Q: The target is a DUF6883 domain-containing protein from Chromatiaceae, and the binder is a nanobody. Each chain is numbered sequentially from its first residue, so antibody numbering schemes don't apply.
Target sequence: MKIPNYSNAVVEARKVADYLLSLKHPEGESKARFFLGWGFSRRRWQLLASALTKHAEENDYSAAIQGKHGTKYVVVGSISAPKGTTPPIKTIWMVDDEEEYPRLITAYPES
Starting nanobody: DVQLQASGGGSVQAGGSLRLSCVASQNLSSETEMGWYRQVPGSQRERVALIIGDVANYAGSVEGRFTISRDNAKNSIYLQMNNLKPEDSAVYYCRAFLSRIYWGQGTQVTVSS

Folding the sequences together gives this model.
């Protein structure tokens, strides 16, 4: 089963460029090391954004965690990386109770 | 507020081609996420193609047959649809994501066998 409204999943530019691909972000640095190591770059952040959008659309969720303001969904699957590898990753999506589309919270290696 | 004007739909026999156009009412950054979605009655809208900057991605069912392109000088995106199949019949919607999602009006594509 896919996350709700998966075809409208959104990946914000700042989440990718300033968090997932930023070695200077205190909570994103370890994730950025993986994505940069797989060949993604801040200059071409659009490649990661596009790949993460496809990740939510092409994979079933493995967990749904209901919270106070909405539900978080965990999606696991491979991502096509610029260096030609297909590493498994985990993506976390939020669907707020008052919103109609999922938005990316974070992403990192699946192991 | 952004207005999106989609056009180019119509009827075609299987194997044929169509080209959809979507014009935005204002200049959008070349980095703006834009795309084409389609919907058949009783289903949710599904992604056909997205373009972010110059990076495109496609639904598996249309990859190799459809091409999304962007002309920033004309504030437009296009969807070239080749080798059309009856299962491609749907209403096609243009979409832009800025601070929120904006939709154009739909344009009907009908592919007869």
């Amino acid at each position: 089963m896919k996350i709700p409204n998966y075809s409208n999943a959104v990946v914000e530019a700042r989440k990718v460029a300033d968090y997932l691909l930023s070695l200077k972000h205190p909570e994103g640095e370890s994730k950025a090391r993986f994505f940069l190591g797989w060949g993604f770059s801040r200059r071409r952040w659009q490649l990661l954004a596009s790949a993460l959008t496809k990740h939510a659309e092409e994979n079933d969720y493995s967990a749904a965690i209901q919270g106070k303001h909405g539900t978080k969904y965990v999606v696991v699957g491979s991502i096509s990386a610029p260096k030609g590898t297909t590493p498994p990753i985990k993506t976390i999506w939020m669907v707020d109770d008052e919103e109609e589309y999922p938005r990316l919270i974070t992403a990192y290696p699946e192991s | 507020d952004v207005q999106l004007q989609a056009s180019g739909g119509g009827s075609v026999q299987a194997g044929g081609s169509l080209r959809l156009s979507c014009v935005a009412s204002q200049n959008l950054s070349s980095e703006t996420e834009m795309g084409w979605y389609r919907q058949v009655p009783g289903s949710q809208r599904e992604r056909v193609a997205l373009i972010i900057g110059d990076v495109a991605n496609y639904a598996g069912s249309v990859e190799g047959r459809f091409t999304i392109s962007r002309d920033n000088a004309k504030n437009s995106i296009y969807l070239q649809m080749n080798n059309l199949k009856p299962e491609d019949s749907a209403v096609y919607y243009c979409r832009a994501f800025l601070s929120r999602i904006y939709w154009g009006q739909g344009t009907q594509v009908t592919v007869s066998s």
How does the starting design sit?

A: It lies across a helical surface and the loops beside it. In CDR2, Ile52 packs on target Trp45, Gln46, Ala49 and Ser50, Val55 covers Gln46 and Leu47, Asp54 forms a salt bridge with Arg44, and Asn57 hydrogen-bonds to Ser50. In CDR3, Phe97 and Ile101 pack around Val10, with Ile101 also meeting Asn8 and Tyr101. Framework Arg47 pairs with Glu57. Structures and binding effects alike are computed, plausible perhaps, but not measured.

Q: The first substitution is Ile52Leu, in CDR2, where the isoleucine packs on target Trp45, Gln46, Ala49 and Ser50. True or false: compared with the running best, it changes binding very little.

A: False; binding is predicted to deteriorate, so Ile52 stays. The model gives no reliable placement for Leu52. The two side chains are equally greasy and equal in size, so the likely issue is shape: leucine branches at a different point.

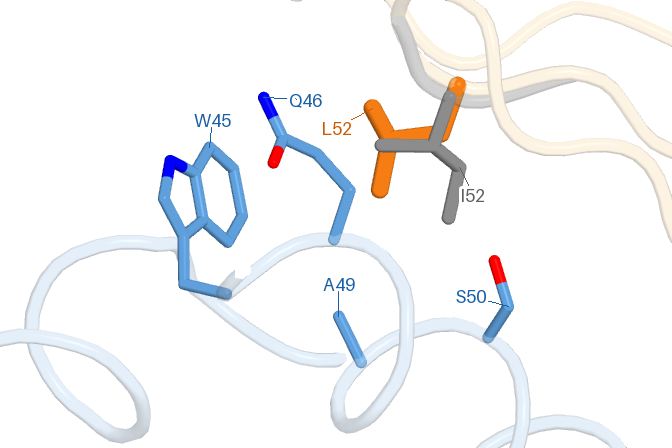
Ile52Leu in close-up, old side chain gray, new one orange, with target Trp45, Gln46, Ala49 and Ser50 in blue. Throughout, dashed lines are the polar contacts of just the one model drawn; some don't hold up in repeat predictions, and the text doesn't count them.

Q: Next comes a pair in CDR2, Val55Gln + Asn57Trp. Val55 packs on target Gln46 and Leu47; Asn57 hydrogen-bonds to Ser50 and packs on Lys54. Does the pair give better affinity than the running best has?

A: No, poorer affinity is predicted, and neither substitution is kept. Neither new side chain is placed with confidence, so the contacts can't explain the loss. Nor can the pair say which member is responsible.

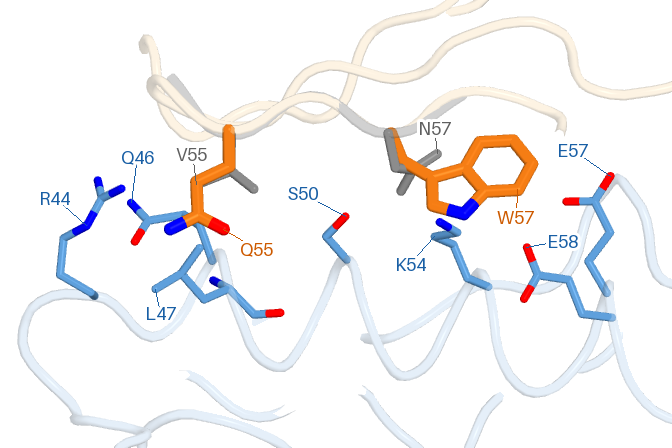
Val55Gln + Asn57Trp laid onto the earlier design's pose, near target Arg44, Gln46, Leu47, Ser50, Lys54, Glu57 and Glu58.

Q: Then Asn57Trp is tried alone, again replacing the residue that bonds to Ser50 and rests on Lys54. Would it be considered an affinity-maturing change?

A: No, it is predicted to erode affinity, and Asn57 remains. The tryptophan has no dependable modelled position. Its bulk may be hard to fit here. So Trp57 looks unfavorable without any help from Gln55, whose own effect stays unknown.

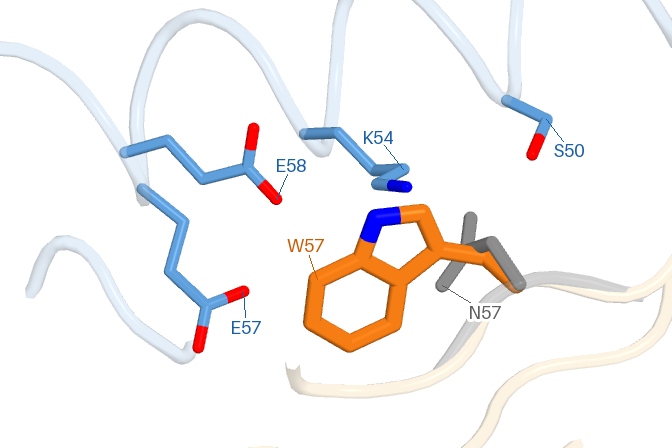
Asn57Trp laid onto the earlier design's pose, near target Ser50, Lys54, Glu57 and Glu58.

Q: The next round moves to CDR3 with Arg95Leu. Arg95 makes only slight contact with target Ser7 and Asn8. True or false: binding hardly changes?

A: False; the prediction is weaker binding, and Arg95 is retained. Leu95 isn't confidently placed. A plausible reason is that leucine gives up arginine's charge and hydrogen-bonding ability beside two polar residues.

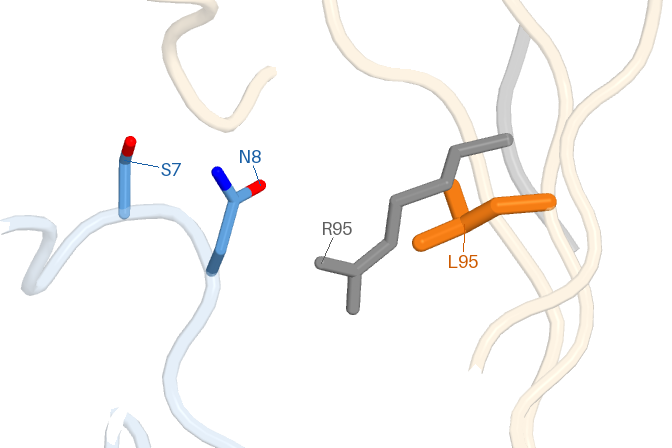
Arg95Leu in close-up, with target Ser7 and Asn8.

Q: At the same position, Arg95Lys keeps the positive charge on a smaller side chain. The arginine, again, only grazes Ser7 and Asn8. Does the lysine give better affinity than the running best has?

A: Yes, better affinity is predicted, and Lys95 joins the running best. It now hydrogen-bonds to the backbone of target Ser7. The smaller side chain probably suits this spot better while staying polar and charged.

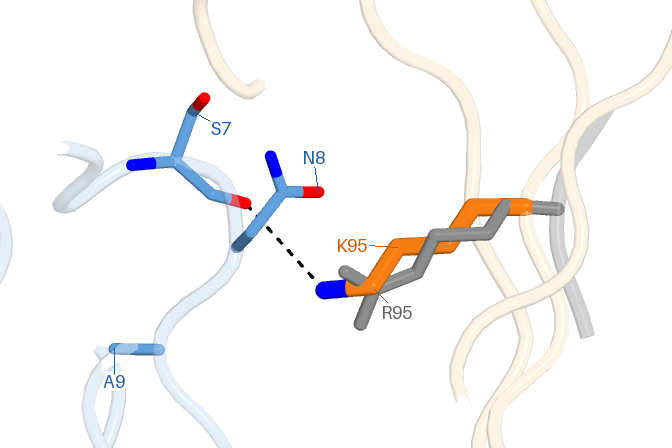
Arg95Lys in close-up, with target Ser7, Asn8 and Ala9.

Q: Back in CDR2, the substitutions are Ile52Gln + Gly53Thr. Ile52 has its broad packing from Trp45 to Ser50; Gly53 lies close to Gln46 but contributes little. Would this pair count as affinity-maturing?

A: No, it is predicted to erode affinity badly, and both original residues stay. Neither replacement has a trustworthy pose. Putting a polar glutamine where Ile52 packs may be costly, but the pair doesn't separate that from the effect of Thr53.

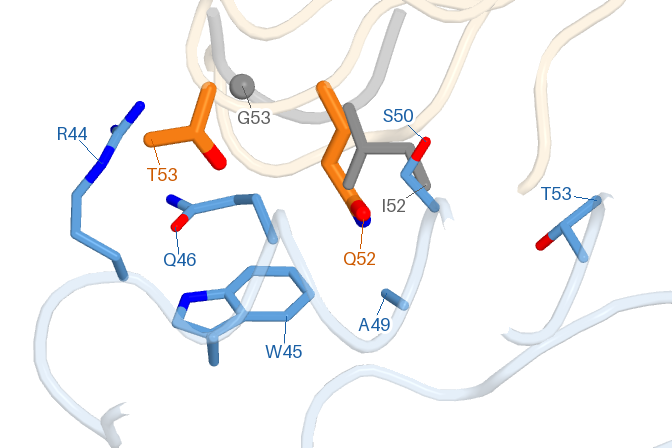
Ile52Gln + Gly53Thr laid onto the earlier design's pose, near target Arg44, Trp45, Gln46, Ala49, Ser50 and Thr53.

Q: Now CDR1, with Glu33Gln. Glu33 comes only marginally into contact with target Val11 and Thr53. True or false: this near-identical side chain makes very little difference?

A: False; binding is predicted to improve by a large margin, and Gln33 is carried forward. It hydrogen-bonds to the backbone of Val11, and Lys95 now bonds to Asn8. Glu31's bond to Gln46 and Ile101's packing on Val10 disappear. Removing a negative charge that had no partner on the target is a likely part of the gain.

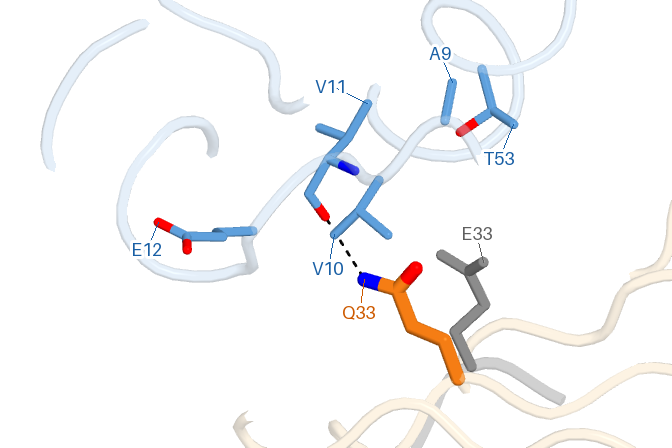
Glu33Gln in close-up, with target Ala9, Val10, Val11, Glu12 and Thr53.

Q: Asp54Tyr replaces the CDR2 aspartate that forms a salt bridge with target Arg44. Does the tyrosine offer better affinity than the running best?

A: No, poorer affinity is expected, so Asp54 stays. Tyr54 still packs on Arg44, but it has no negative charge to pair with the arginine. That lost charge pairing probably matters more than the aromatic contact gained.

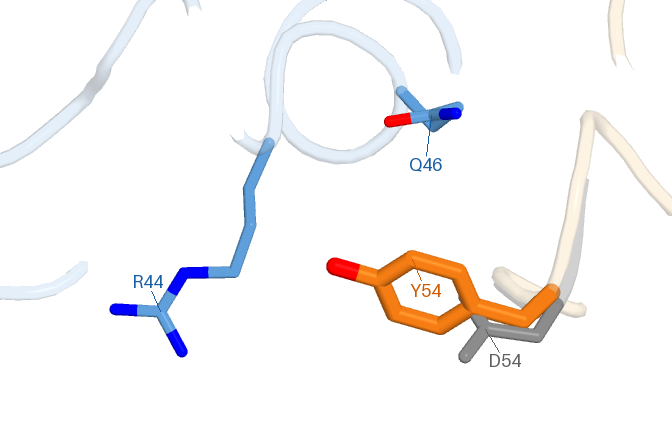
Asp54Tyr in close-up, with target Arg44 and Gln46.

Q: Gly53Leu puts a large greasy side chain where glycine has little contact with Gln46. Would that be an affinity-maturing change?

A: No, the prediction is eroded affinity, and Gly53 is kept. Yet Leu53 packs on target Trp45 and Gln46, and Asp54 gains a hydrogen bond to Gln46. The contacts alone don't explain the loss.

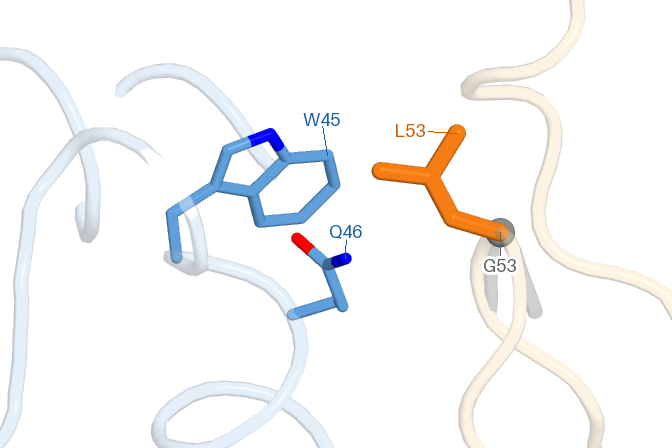
Gly53Leu in close-up, with target Trp45 and Gln46.

Q: Val55Ala trims the CDR2 valine that covers target Gln46 and Leu47. True or false: so small a cut barely alters binding?

A: False; binding is predicted to deteriorate, and Val55 remains. Ala55 still touches both residues, while Asn57 and Lys95 gain bonds to the backbones of Ser50 and Ser7. The smaller side chain probably buries less greasy surface, which the extra bonds don't appear to repay.

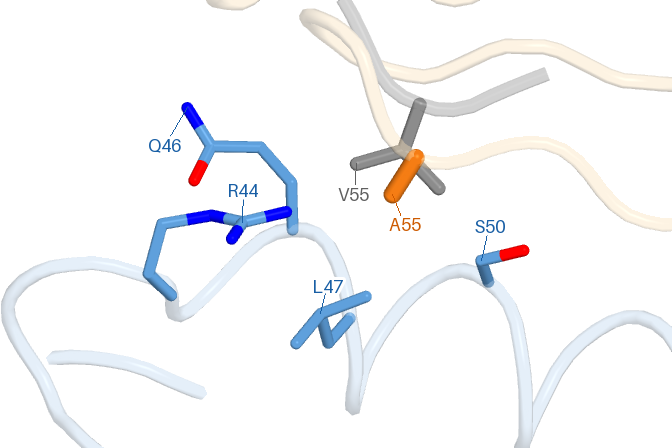
Val55Ala in close-up, with target Arg44, Gln46, Leu47 and Ser50.

Q: In CDR3, Ile101Lys replaces an isoleucine now packed on target Asn8 and Tyr101. Does it give better affinity than the running best has?

A: No, much poorer affinity is predicted, and Ile101 stays. Lys101 keeps no stable contact with the target. Phe97 also loses Tyr101, and Arg47 shifts from packing on Glu57 to Ser7. A flexible, charged side chain seems a poor substitute for one that packs against an aromatic ring.

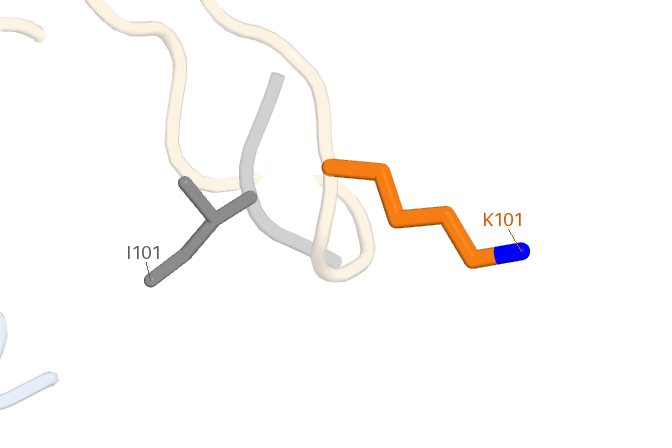
Ile101Lys with the old binder laid onto the new pose; no target residue is close enough to be drawn.

Q: The next pair is Asn57Leu + Ile101His. Asn57 bonds to target Ser50 and packs on Lys54; Ile101 packs on Asn8 and Tyr101. Would the two together mature affinity?

A: Yes, that is the prediction, and both enter the running best. Leu57 gives up the bond to Ser50 and packs on Thr53 and Lys54. His101 keeps its neighbors and adds a hydrogen bond to the backbone of Asn8. Histidine can both pack and bond, which may help, but the gain belongs to the pair; neither substitution is tested alone.

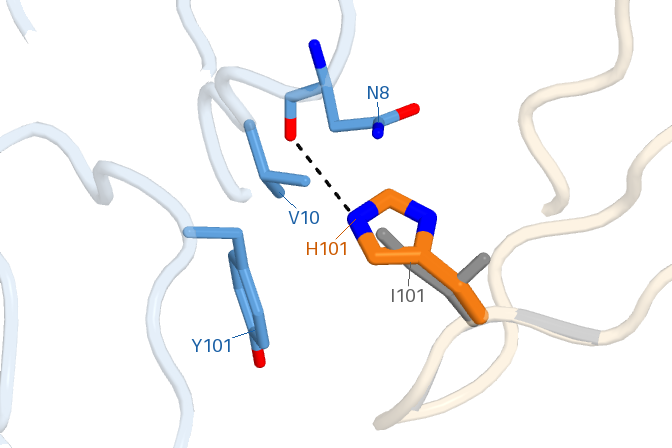
Ile101His in close-up, with target Asn8, Val10 and Tyr101.

Q: Leu57Arg then replaces the new leucine, which packs on Thr53 and Lys54. True or false: binding stays much the same?

A: False; weaker binding is predicted, and Leu57 is kept. That happens although Arg57 bonds to Ser50 and Thr53, packs on Lys54 and forms a salt bridge with Glu57. Elsewhere, His101 loses its bond to Asn8 and Tyr37 its packing on Ser7. Placing a positive charge beside Lys54 may also carry a cost.

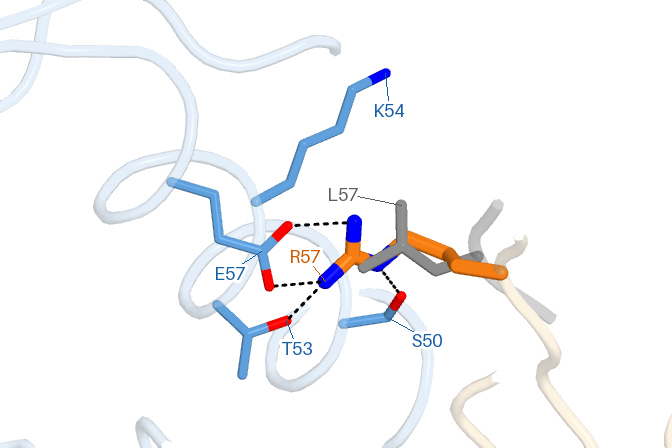
Leu57Arg in close-up, with target Ser50, Thr53, Lys54 and Glu57.

Q: Gly53Ser + Val55Tyr changes two CDR2 neighbors: the glycine that scarcely meets Gln46, and the valine packed on Gln46 and Leu47. Is affinity better than the running best's?

A: No, far poorer affinity is predicted, and both substitutions are dropped. Ser53 bonds to Gln46, and Tyr55 still packs on Gln46 and Leu47, but Ile52 loses Ser50. Tyrosine's bulk may be crowding the site, though the pair leaves the blame unassigned.

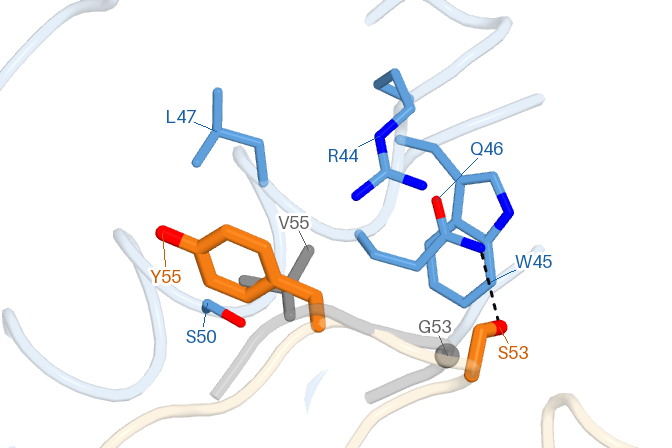
Gly53Ser + Val55Tyr in close-up, with target Arg44, Trp45, Gln46, Leu47 and Ser50.

Q: Gly53Ile tries another greasy side chain in place of the glycine beside Gln46. Is it affinity-maturing?

A: No, affinity is predicted to stay about flat, so the running best is unchanged. Ile53 packs on Trp45 and Gln46, and Asp54 gains a bond to Gln46. These are the contacts Leu53 made in an earlier background, so they don't explain why the two outcomes differ.

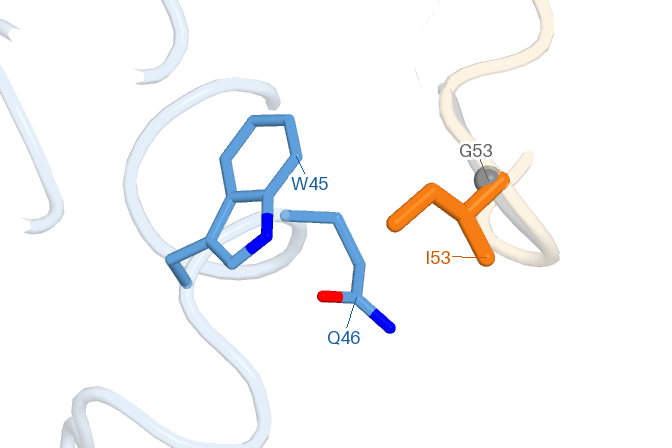
Gly53Ile in close-up, with target Trp45 and Gln46.

Q: Gly53Asn + Lys95Asn spans CDR2 and CDR3. Gly53 has its weak contact with Gln46, while Lys95 hydrogen-bonds to target Asn8. True or false: the pair leaves binding almost unchanged?

A: False; binding is predicted to worsen greatly, and neither asparagine is kept. Asn53 packs on Gln46, but Asn95 has no lasting contact. Gln33 loses its bond to Val11, and Ile52 loses Ala49 and Ser50. The shorter, uncharged Asn95 may fail to replace lysine, but the separate effects are unknown.

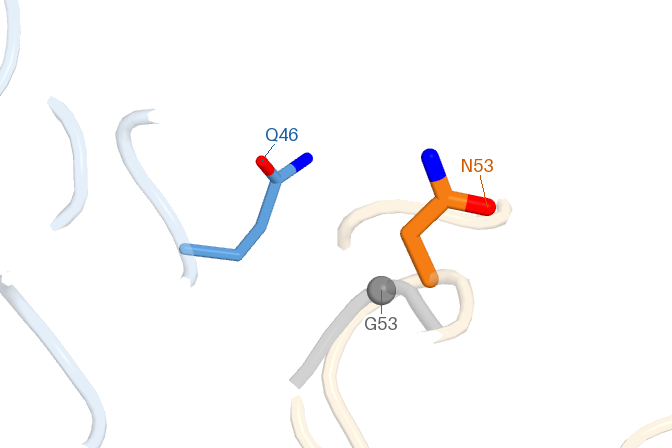
Gly53Asn in close-up, with target Gln46.

Q: Ile52Leu returns, now in the improved background, where Ile52 still packs on Trp45, Gln46, Ala49 and Ser50. Does it give better affinity this time?

A: No, much poorer affinity is predicted, and Ile52 stays. This time Leu52 is placed: it keeps Gln46, Ala49 and Ser50 but loses Trp45. That again suggests that isoleucine's shape suits this pocket better.

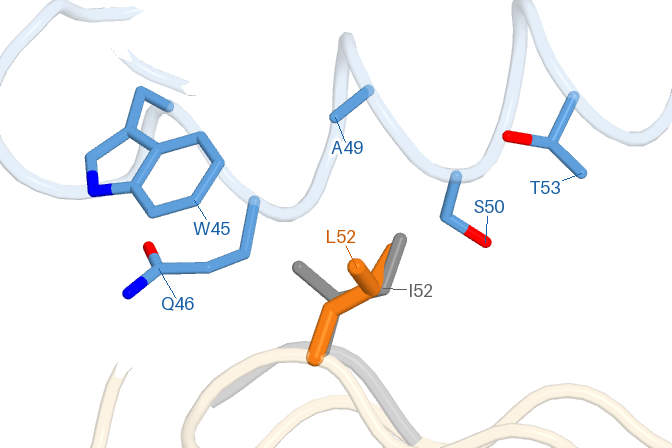
Ile52Leu in the later background, with target Trp45, Gln46, Ala49, Ser50 and Thr53.

Q: Which design stands at the end?

A: The overall best carries Glu33Gln, Asn57Leu, Arg95Lys and Ile101His, and its predicted binding is far better than the starting design's.
Final nanobody: DVQLQASGGGSVQAGGSLRLSCVASQNLSSETQMGWYRQVPGSQRERVALIIGDVALYAGSVEGRFTISRDNAKNSIYLQMNNLKPEDSAVYYCKAFLSRHYWGQGTQVTVSS

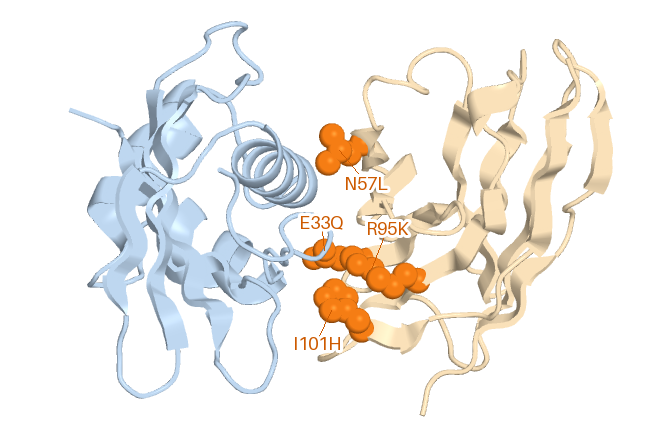
The whole final complex, target pale blue and binder pale orange, with the side chains that differ from the start as orange spheres.

Q: So what does this target want from a binder?

A: The predictions favor a well-shaped greasy center in CDR2. Position 52 wants isoleucine against Trp45, Gln46, Ala49 and Ser50; leucine loses in both backgrounds. Position 55 favors valine over the smaller alanine, while larger or polar replacements fail only in pairs. Position 54 wants a negative charge for Arg44.

At position 57, leucine belongs to a favorable pair, and both tryptophan and arginine look worse than the residues they replace. Position 53 gains nothing from added bulk: isoleucine is neutral, leucine is worse, and the polar choices appear only in losing pairs.

Around the target's loops, position 33 favors neutral glutamine, which reaches the backbone of Val11, over glutamate. Position 95 favors lysine near Ser7 and Asn8, ahead of arginine and, further back, leucine. Position 101 needs a side chain that packs on Asn8 and Tyr101; histidine does so in the favorable pair, while lysine should be avoided. Phe97, Tyr37 and Arg47 also make contacts in the final model, but no round tests them.

The broader lesson is that more contacts don't guarantee better predicted binding, as Leu53 and Arg57 show. Fit, and charges with suitable partners, seem to count for more.